The target was a bacterial 4-vinyl reductase (4VR) domain-containing protein.

Target sequence: MEKLLKGMFFQEIVDQVHGQKGEKALCELERQFGKPLTFSNFKGYPLEDHLRLLELGSKIIFKDKDRKEAIFEMGKLSWLTFAQSMVGKTVLALYAKDLRKTALSIAKLWGMITNFGVRECQDLGERKVKIIIKEDPRPPEYIVGVLSGAVEFFKAVPKIETKVFSSEHCEFIVSWENPRT

Starting minibinder sequence: MSKEEAERLLHDLEHYLERNPDAEDLVDADYDDDDVEPAADQPFGRFLLRAVRRLRRFIRENE

The two are predicted to dock like this:
């Protein structure tokens, strides 16, 4: 079955490149991608294309960083872009009452916008959760970046321990210093 | 979230949904269960319509 991701997440990368590096960089991204950067927010697009766009965007935005570091930073930027989007604002306003509850809900929310993968979040205490991701080829560094961005968004200090079991199976223990209520 | 912030978000979300009609069956969603957390397999459009209803309820309860 073809793995699909909603076009809004492709648009995230387009907006990141445009916002961070301007119009010339956006033209460069389009040229390297080899396809129009036109995405309908609710339509599914091939995950392989998203991975390719992510790689290209990371090189354009973070050209002075090695690949793993650039992909991590793309993850953090992806959270910020999501949080500022209409979808992200809605999710955060309605479901993100605090960092712990947000972390416990994130796996369910990701399942609504993809047709692939298995995600589970386990409660490990007041300031600690375990996130299990299977059948998902996205780089662990990207996921750590997204998780770090989320924790930092709530004004907390993240600590993320990553265990890679295979190219499509990672587990993350996410802990943080307690944010003010 | 303040009532004013919720009103602004509701307005913007409704406008966003109107501009994105390619989300299948958004207009025809019949679900009124505002308190149920989204299930992993629910259509994305249905999730957003449920969010609209939750915002409307929040605003009413803070009138």
């Amino acid at each position: 079955m073809e793995k699909l991701l909603k076009g809004m997440f492709f648009q995230e990368i387009v907006d990141q490149v445009h916002g961070q590096k301007g119009e010339k960089a956006l033209c460069e991204l389009e040229r390297q991608f080899g396809k129009p950067l036109t995405f309908s927010n609710f339509k599914g697009y091939p995950l392989e294309d998203h991975l390719r766009l992510l790689e290209l965007g990371s090189k354009i935005i973070f050209k002075d960083k090695d690949r793993k570091e650039a992909i991590f930073e793309m993850g953090k930027l992806s959270w910020l872009t999501f949080a500022q989007s209409m979808v992200g604002k809605t999710v955060l306003a309605l479901y993100a009452k605090d960092l712990r509850k947000t972390a416990l809900s994130i796996a369910k929310l990701w399942g609504m916008i993809t047709n692939f993968g298995v995600r589970e979040c386990q409660d490990l205490g007041e300031r600690k959760v375990k996130i299990i991701i299977k059948e998902d080829p996205r780089p662990p560094e990207y996921i750590v970046g997204v998780l770090s961005g989320a924790v930092e968004f709530f004004k907390a200090v993240p600590k993320i321990e990553t265990k890679v079991f295979s190219s499509e199976h990672c587990e993350f223990i996410v802990s943080w210093e307690n944010p003010r209520t | 979230m303040s009532k004013e912030e919720a009103e602004r978000l509701l307005h913007d979300l409704e406008h966003y949904l109107e501009r994105n009609p390619d989300a299948e069956d958004l207009v025809d969603a019949d679900y009124d269960d505002d308190d149920v957390e989204p299930a992993a397999d629910q259509p994305f459009g249905r999730f957003l319509l449920r969010a609209v209803r939750r915002l409307r309820r929040f605003i009413r309860e803070n009138e």

Every structure and every effect on binding described here came from computation rather than experiment.

## Step 1: M1H

The binder swap M1H was predicted to be harmful. M1, at the binder's N-terminus, had only grazed target A93, yet with histidine there the complex could not be modelled with confidence. So faint a contact did not explain the result, and the starting design was kept.

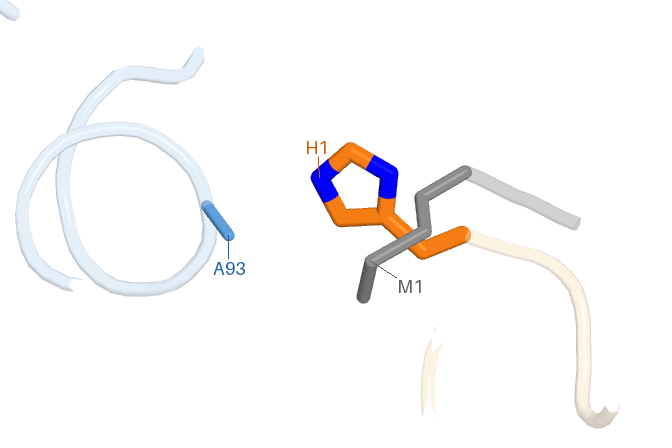
M1H near target A93, with the old side chain in gray, the new one in orange and target residues in blue. Throughout, dashed lines are the polar contacts of just the one model drawn; the discussion ignores those that don't recur across predictions.

## Step 2: D12E, L17K, D22A, L48A

Together, D12E, L17K, D22A and L48A were predicted to be harmful, and were dropped. Binder D12 had rested on target M86 and L48 on target F42, while L17 and D22 made only glancing contacts. No reliable binding mode emerged. Less hydrophobic cover for F42 was a possible cause, though no swap could be singled out.

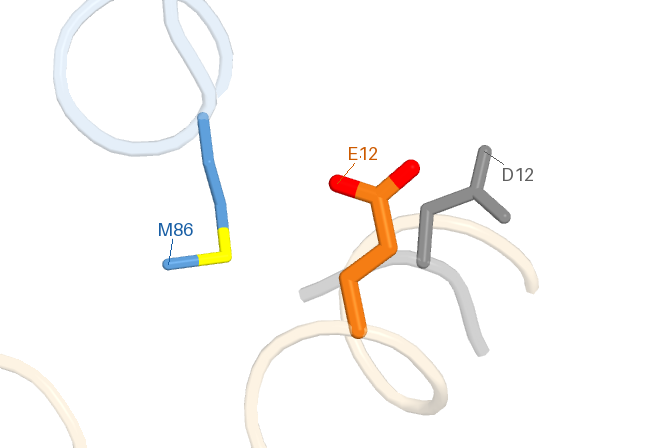
D12E beside target M86.

## Step 3: D22V, A23G, F47Y, A51Q

D22V, A23G, F47Y and A51Q were also predicted to be harmful as a set. Binder F47, in helix 3, had lain against target V91, Y95, L109 and M112, with A51 close to target T90 and L94. Polar groups may have suited this largely nonpolar surface poorly, but the variant's placement was too uncertain to tell. It was set aside.

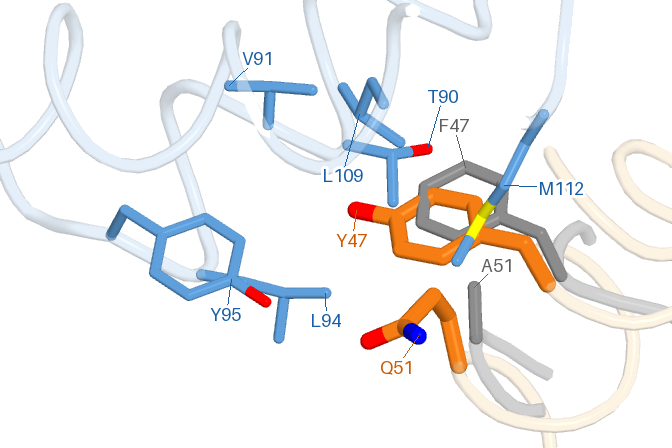
F47Y and A51Q with target T90, V91, L94, Y95, L109 and M112.

## Step 4: R54K

R54K was predicted to be harmless, though no improvement, and was not kept. The arginine in helix 3 had leaned on target L94 and Y95, whereas lysine hydrogen-bonded to Y95. Trading packing for a polar contact apparently came out even.

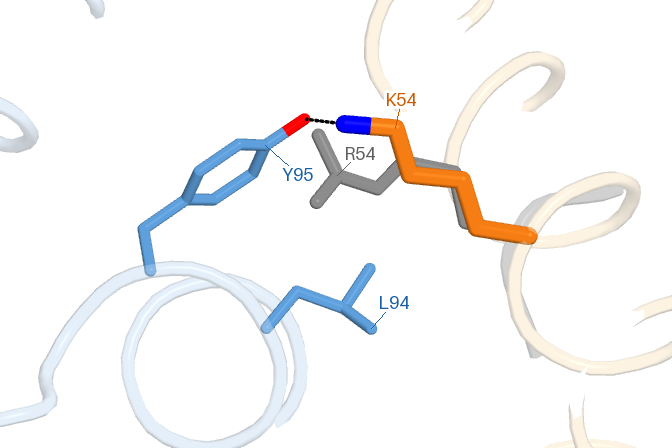
R54K beside target L94 and Y95.

## Step 5: D12E, L26I, F44Y, A51L

The combination of D12E, L26I, F44Y and A51L was predicted to be harmless. Binder Y44 kept the phenylalanine's contacts with target M8, F42 and I113 but lost V87, while L51 settled against target T90 and V91. E12 stayed on target M86, and I26 gave up a faint contact with F42. Gains and losses may have cancelled, and the starting design stayed.

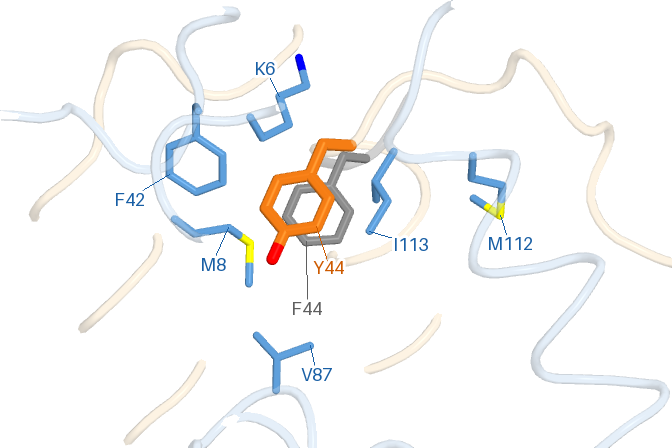
F44Y among target K6, M8, F42, V87, M112 and I113.

## Step 6: L13A

On its own, L13A was predicted to be harmful. The leucine in helix 1 had packed against target M86, and the alanine variant could not be placed confidently. A methyl group was probably too short to cover the methionine or support the binder's helix, so leucine was retained.

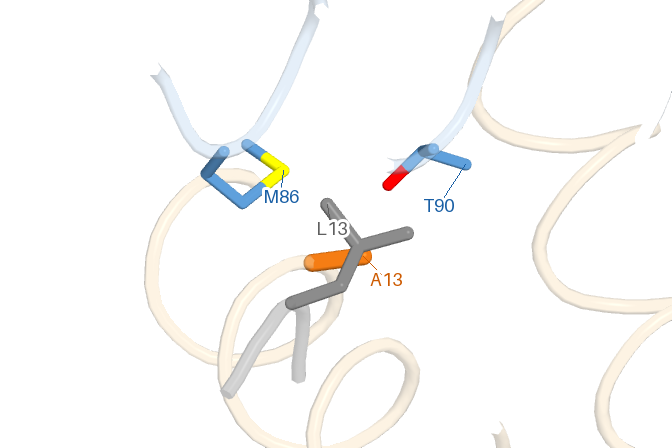
L13A near target M86 and T90.

## Step 7: F44L

F44L was predicted to be very helpful and gave a new best design so far. In helix 3, phenylalanine had contacted target M8, F42, V87 and I113, while leucine kept only F42 and V87. Elsewhere, binder L17 gained target F42 and L48 gained target T90, although P38 lost target M112. The smaller side chain, still hydrophobic, may have let the neighbouring residues seat better.

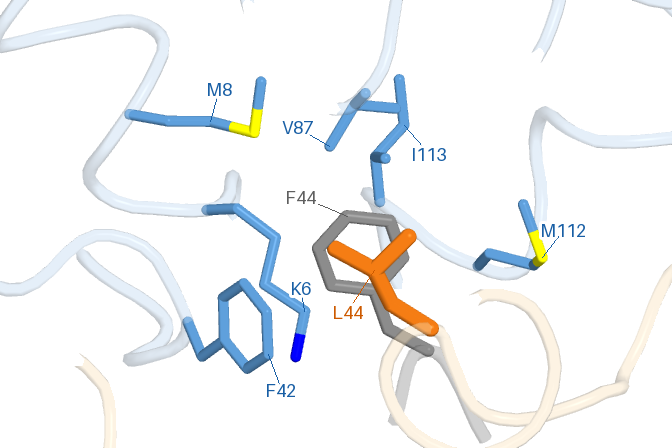
F44L among target K6, M8, F42, V87, M112 and I113.

## Step 8: D25E, L26M, F47Y, R54G

As a group, D25E, L26M, F47Y and R54G were predicted to be very harmful, and were discarded. Binder Y47 reached target V91, Y95 and M112 but no longer T90 or L109. G54 lost the hydrogen bond that arginine had been making to Y95, and glycine also tends to loosen helices. M26 stayed on target F42, while E25 made no lasting contact. The two helix 3 swaps were plausible causes, but neither was tested alone.

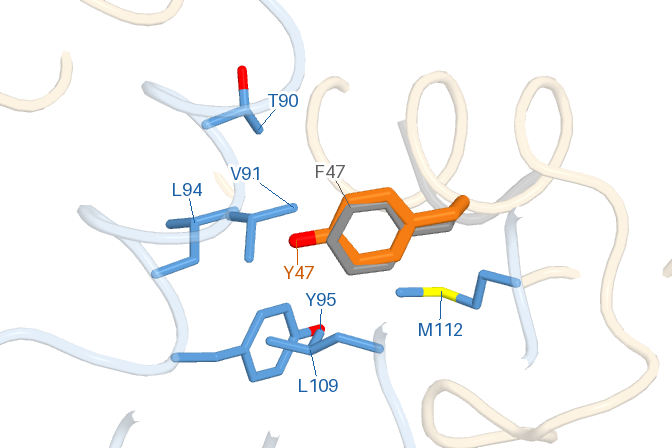
F47Y with target T90, V91, L94, Y95, L109 and M112.

## Step 9: S2T, L26E

S2T with L26E was predicted to be helpful, and both were carried forward. Binder position 2 had no stable contact before or after. In helix 2, L26 had packed on target F42, whereas E26 formed a salt bridge with target K6. That charge pair at the edge of the hydrophobic patch was the likelier source of the gain.

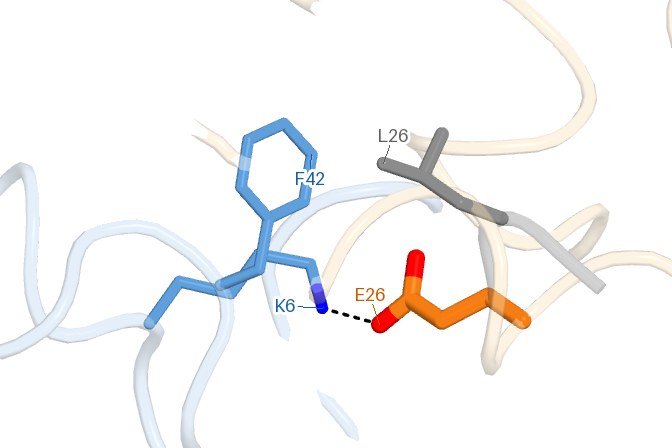
L26E with target K6 and F42, the old binder laid onto the new pose.

## Step 10: A39N, D41G, A51P, R54A

A39N, D41G, A51P and R54A were together predicted to be very harmful, and none was kept. All four binder residues had merely brushed the target: A39 at K108, D41 at G111, and A51 and R54 around L94. The variant had no trustworthy pose. Proline lacks the backbone NH that a helix needs, so P51 may have distorted helix 3.

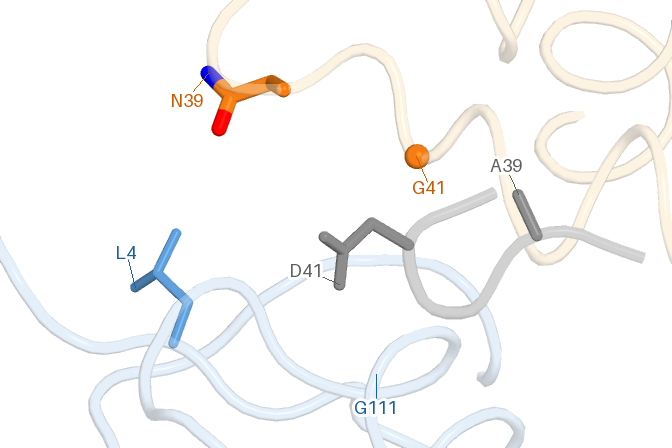
A39N and D41G with target L4 and G111, the variant laid onto the earlier design's pose.

## Step 11: R50D

Reversing a charge with R50D was predicted to be harmless. Neither side chain at this helix 3 position held a contact with the target, which probably explained the tolerance. Binder P38 lost touch with target Y95, and the best design so far was unchanged.

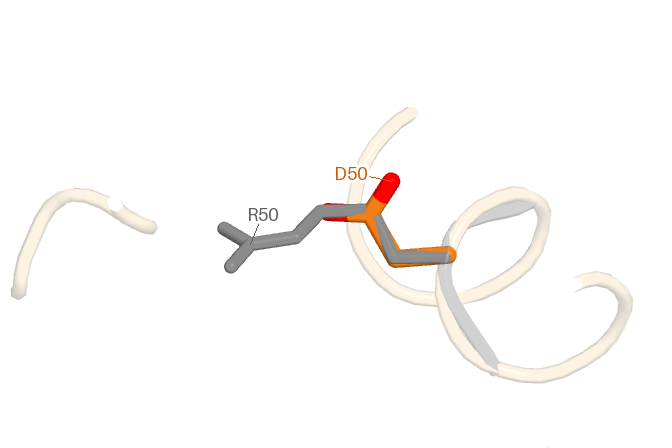
R50D, with no target residue close enough to be drawn.

## Step 12: Q42P, R50D, A51S, R54I

The set Q42P, R50D, A51S and R54I was predicted to be helpful, and all four entered the best design so far. Binder S51 hydrogen-bonded to target Y95 and I54 packed against it, where the old residues had only skimmed the surface near target L94. Binder P42 made less contact with target M112 than glutamine had, and D50 made none. Since R50D alone had been neutral, the gain plausibly came from meeting both the polar and aromatic character of Y95.

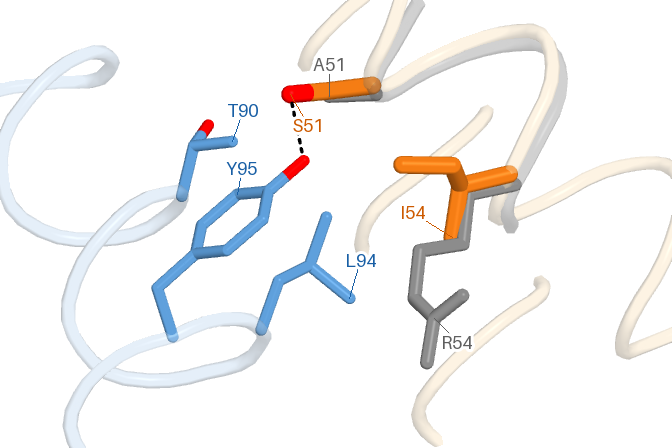
A51S and R54I with target T90, L94 and Y95.

## Step 13: E26Q, L44F

E26Q paired with L44F was predicted to be very harmful, and was rejected. Uncharged Q26 lost the salt bridge to target K6. Binder L44 had by now been packing on target K6, F42, V87 and M112, with a backbone-to-backbone hydrogen bond to M112. Phenylalanine regained M8 and I113 but lost K6 and M112, including that bond. This agreed with steps 7 and 9, though the two swaps' shares could not be separated.

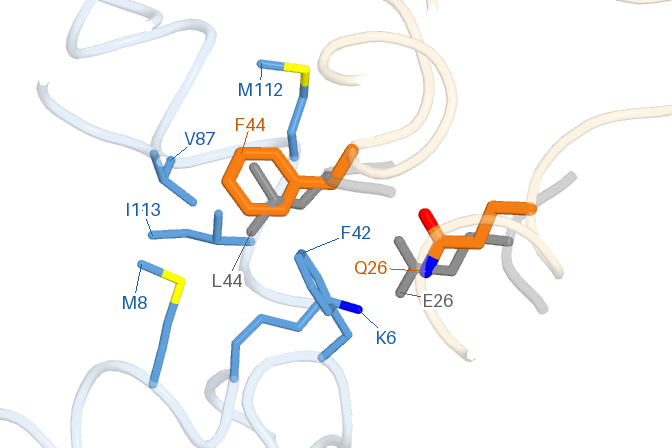
L44F and E26Q with target K6, M8, F42, V87, M112 and I113.

## Step 14: V36A

V36A was predicted to be harmless and was not adopted. This binder loop position had no persistent target contact as valine or alanine, so trimming it presumably cost the interface nothing.

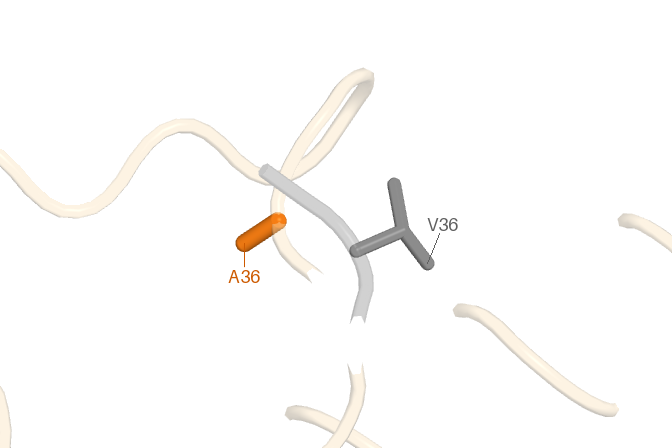
V36A, with no target residue near enough to be drawn.

## Step 15: L13N, Y16L, A23K, L44V

Made together, L13N, Y16L, A23K and L44V were predicted to be very harmful. Binder L13 and Y16 had covered target M86, while Y16, A23 and L44 had surrounded target F42. No confident complex remained, perhaps because the swaps put polar or smaller side chains against these hydrophobic residues. The set was dropped without showing whether valine alone would serve at 44.

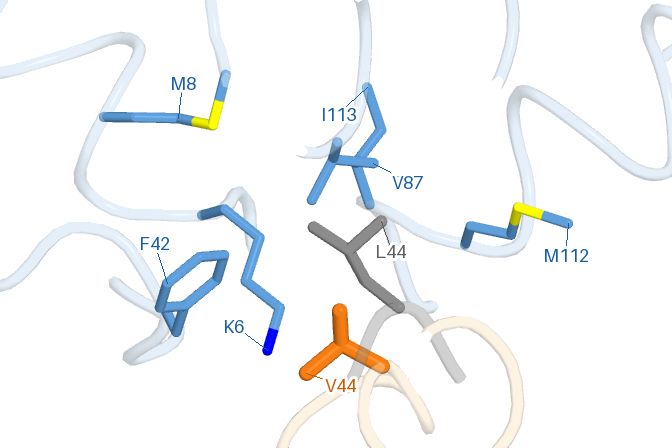
L44V among target K6, M8, F42, V87, M112 and I113.

## Step 16: D12E, E24I

D12E with E24I was predicted to be harmless. The longer acid at binder position 12 stayed on target M86 and added a salt bridge to target K89, while position 24 remained out of contact. Binder L48 lost target T90, possibly offsetting the new bridge, and the pair was not kept.

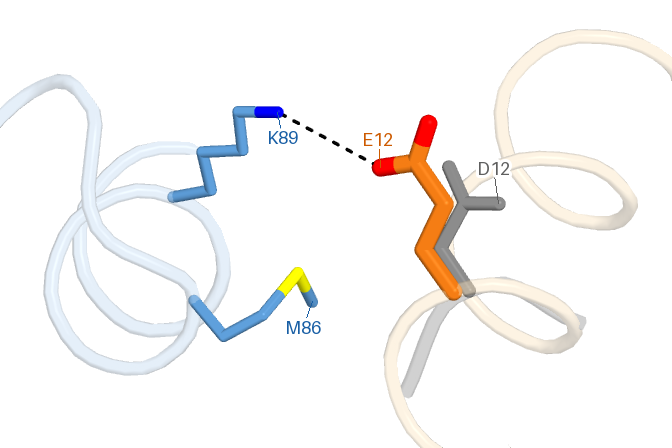
D12E with target M86 and K89.

## Step 17: D12E, H15R

D12E and H15R were likewise predicted to be harmless, and were not carried forward. Binder E12 again paired with target K89, and R15, like histidine, found no steady partner. Binder L9 gained K89, but L44 lost its packing on target M112. The bridge had twice brought no net benefit, perhaps because water competes for exposed charges.

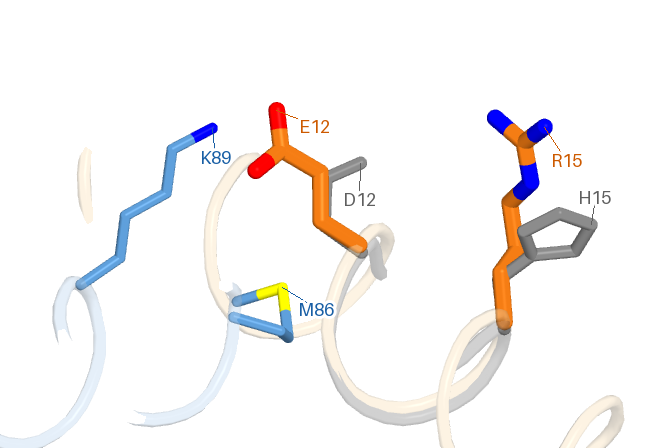
D12E and H15R with target M86 and K89.

## Step 18: D12F, L13F, S51I, I54M

D12F, L13F, S51I and I54M were predicted to be very harmful in combination, and were discarded. Binder positions 12 and 13 had rested on target M86, where two aromatic rings may have been too bulky. Isoleucine also could not supply S51's hydrogen bond to target Y95. Without a dependable model of the complex, both explanations stayed tentative.

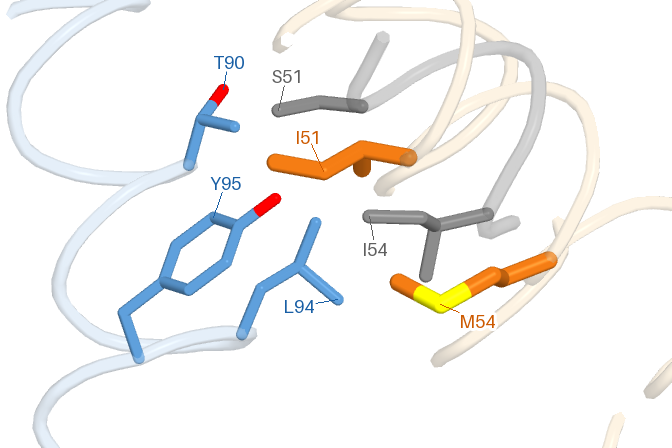
S51I and I54M with target T90, L94 and Y95, the variant laid onto the earlier design's pose.

## What the target wants from a binder

The best design overall came from step 12 and carried S2T, L26E, Q42P, F44L, R50D, A51S and R54I. Its interface was modelled with confidence, and its predicted binding was far better than that of the start.

Final sequence: MTKEEAERLLHDLEHYLERNPDAEDEVDADYDDDDVEPAADPPLGRFLLDSVRILRRFIRENE

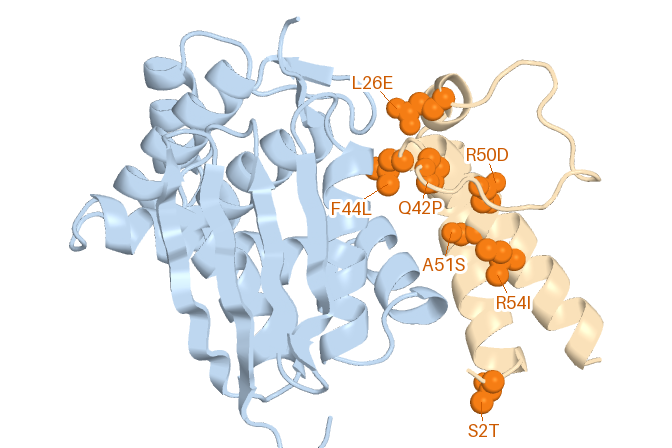
The final complex, with the target in pale blue, the binder in pale orange and side chains that differ from the start as orange spheres.

The predictions favored a well-fitted hydrophobic centre. Leucine rather than phenylalanine at binder position 44, against target F42, V87 and M112, was the clearest gain. Binder L13 and Y16 covered target M86, and Y16, A23 and L48 surrounded target F42. Along helix 3, F47 lay on target V91, Y95 and M112, and L55 on target L94.

Around that centre, the favored designs had an acid at binder position 26 for target K6, and a small hydrogen-bonding residue at 51 with a hydrophobic one at 54 for target Y95, though these arrived alongside other swaps. Binder N20 supplied a hydrogen bond to target N41. Positions 15, 24, 36 and 50 tolerated the changes tried, and reaching target K89 added nothing overall.

The predictions argued against shrinking binder L13 and, for unclear reasons, against histidine at position 1. On the weaker evidence of combined swaps, they also disfavored polar or charged side chains at 13 and 23, aromatic rings at both 12 and 13, and proline or glycine within helix 3.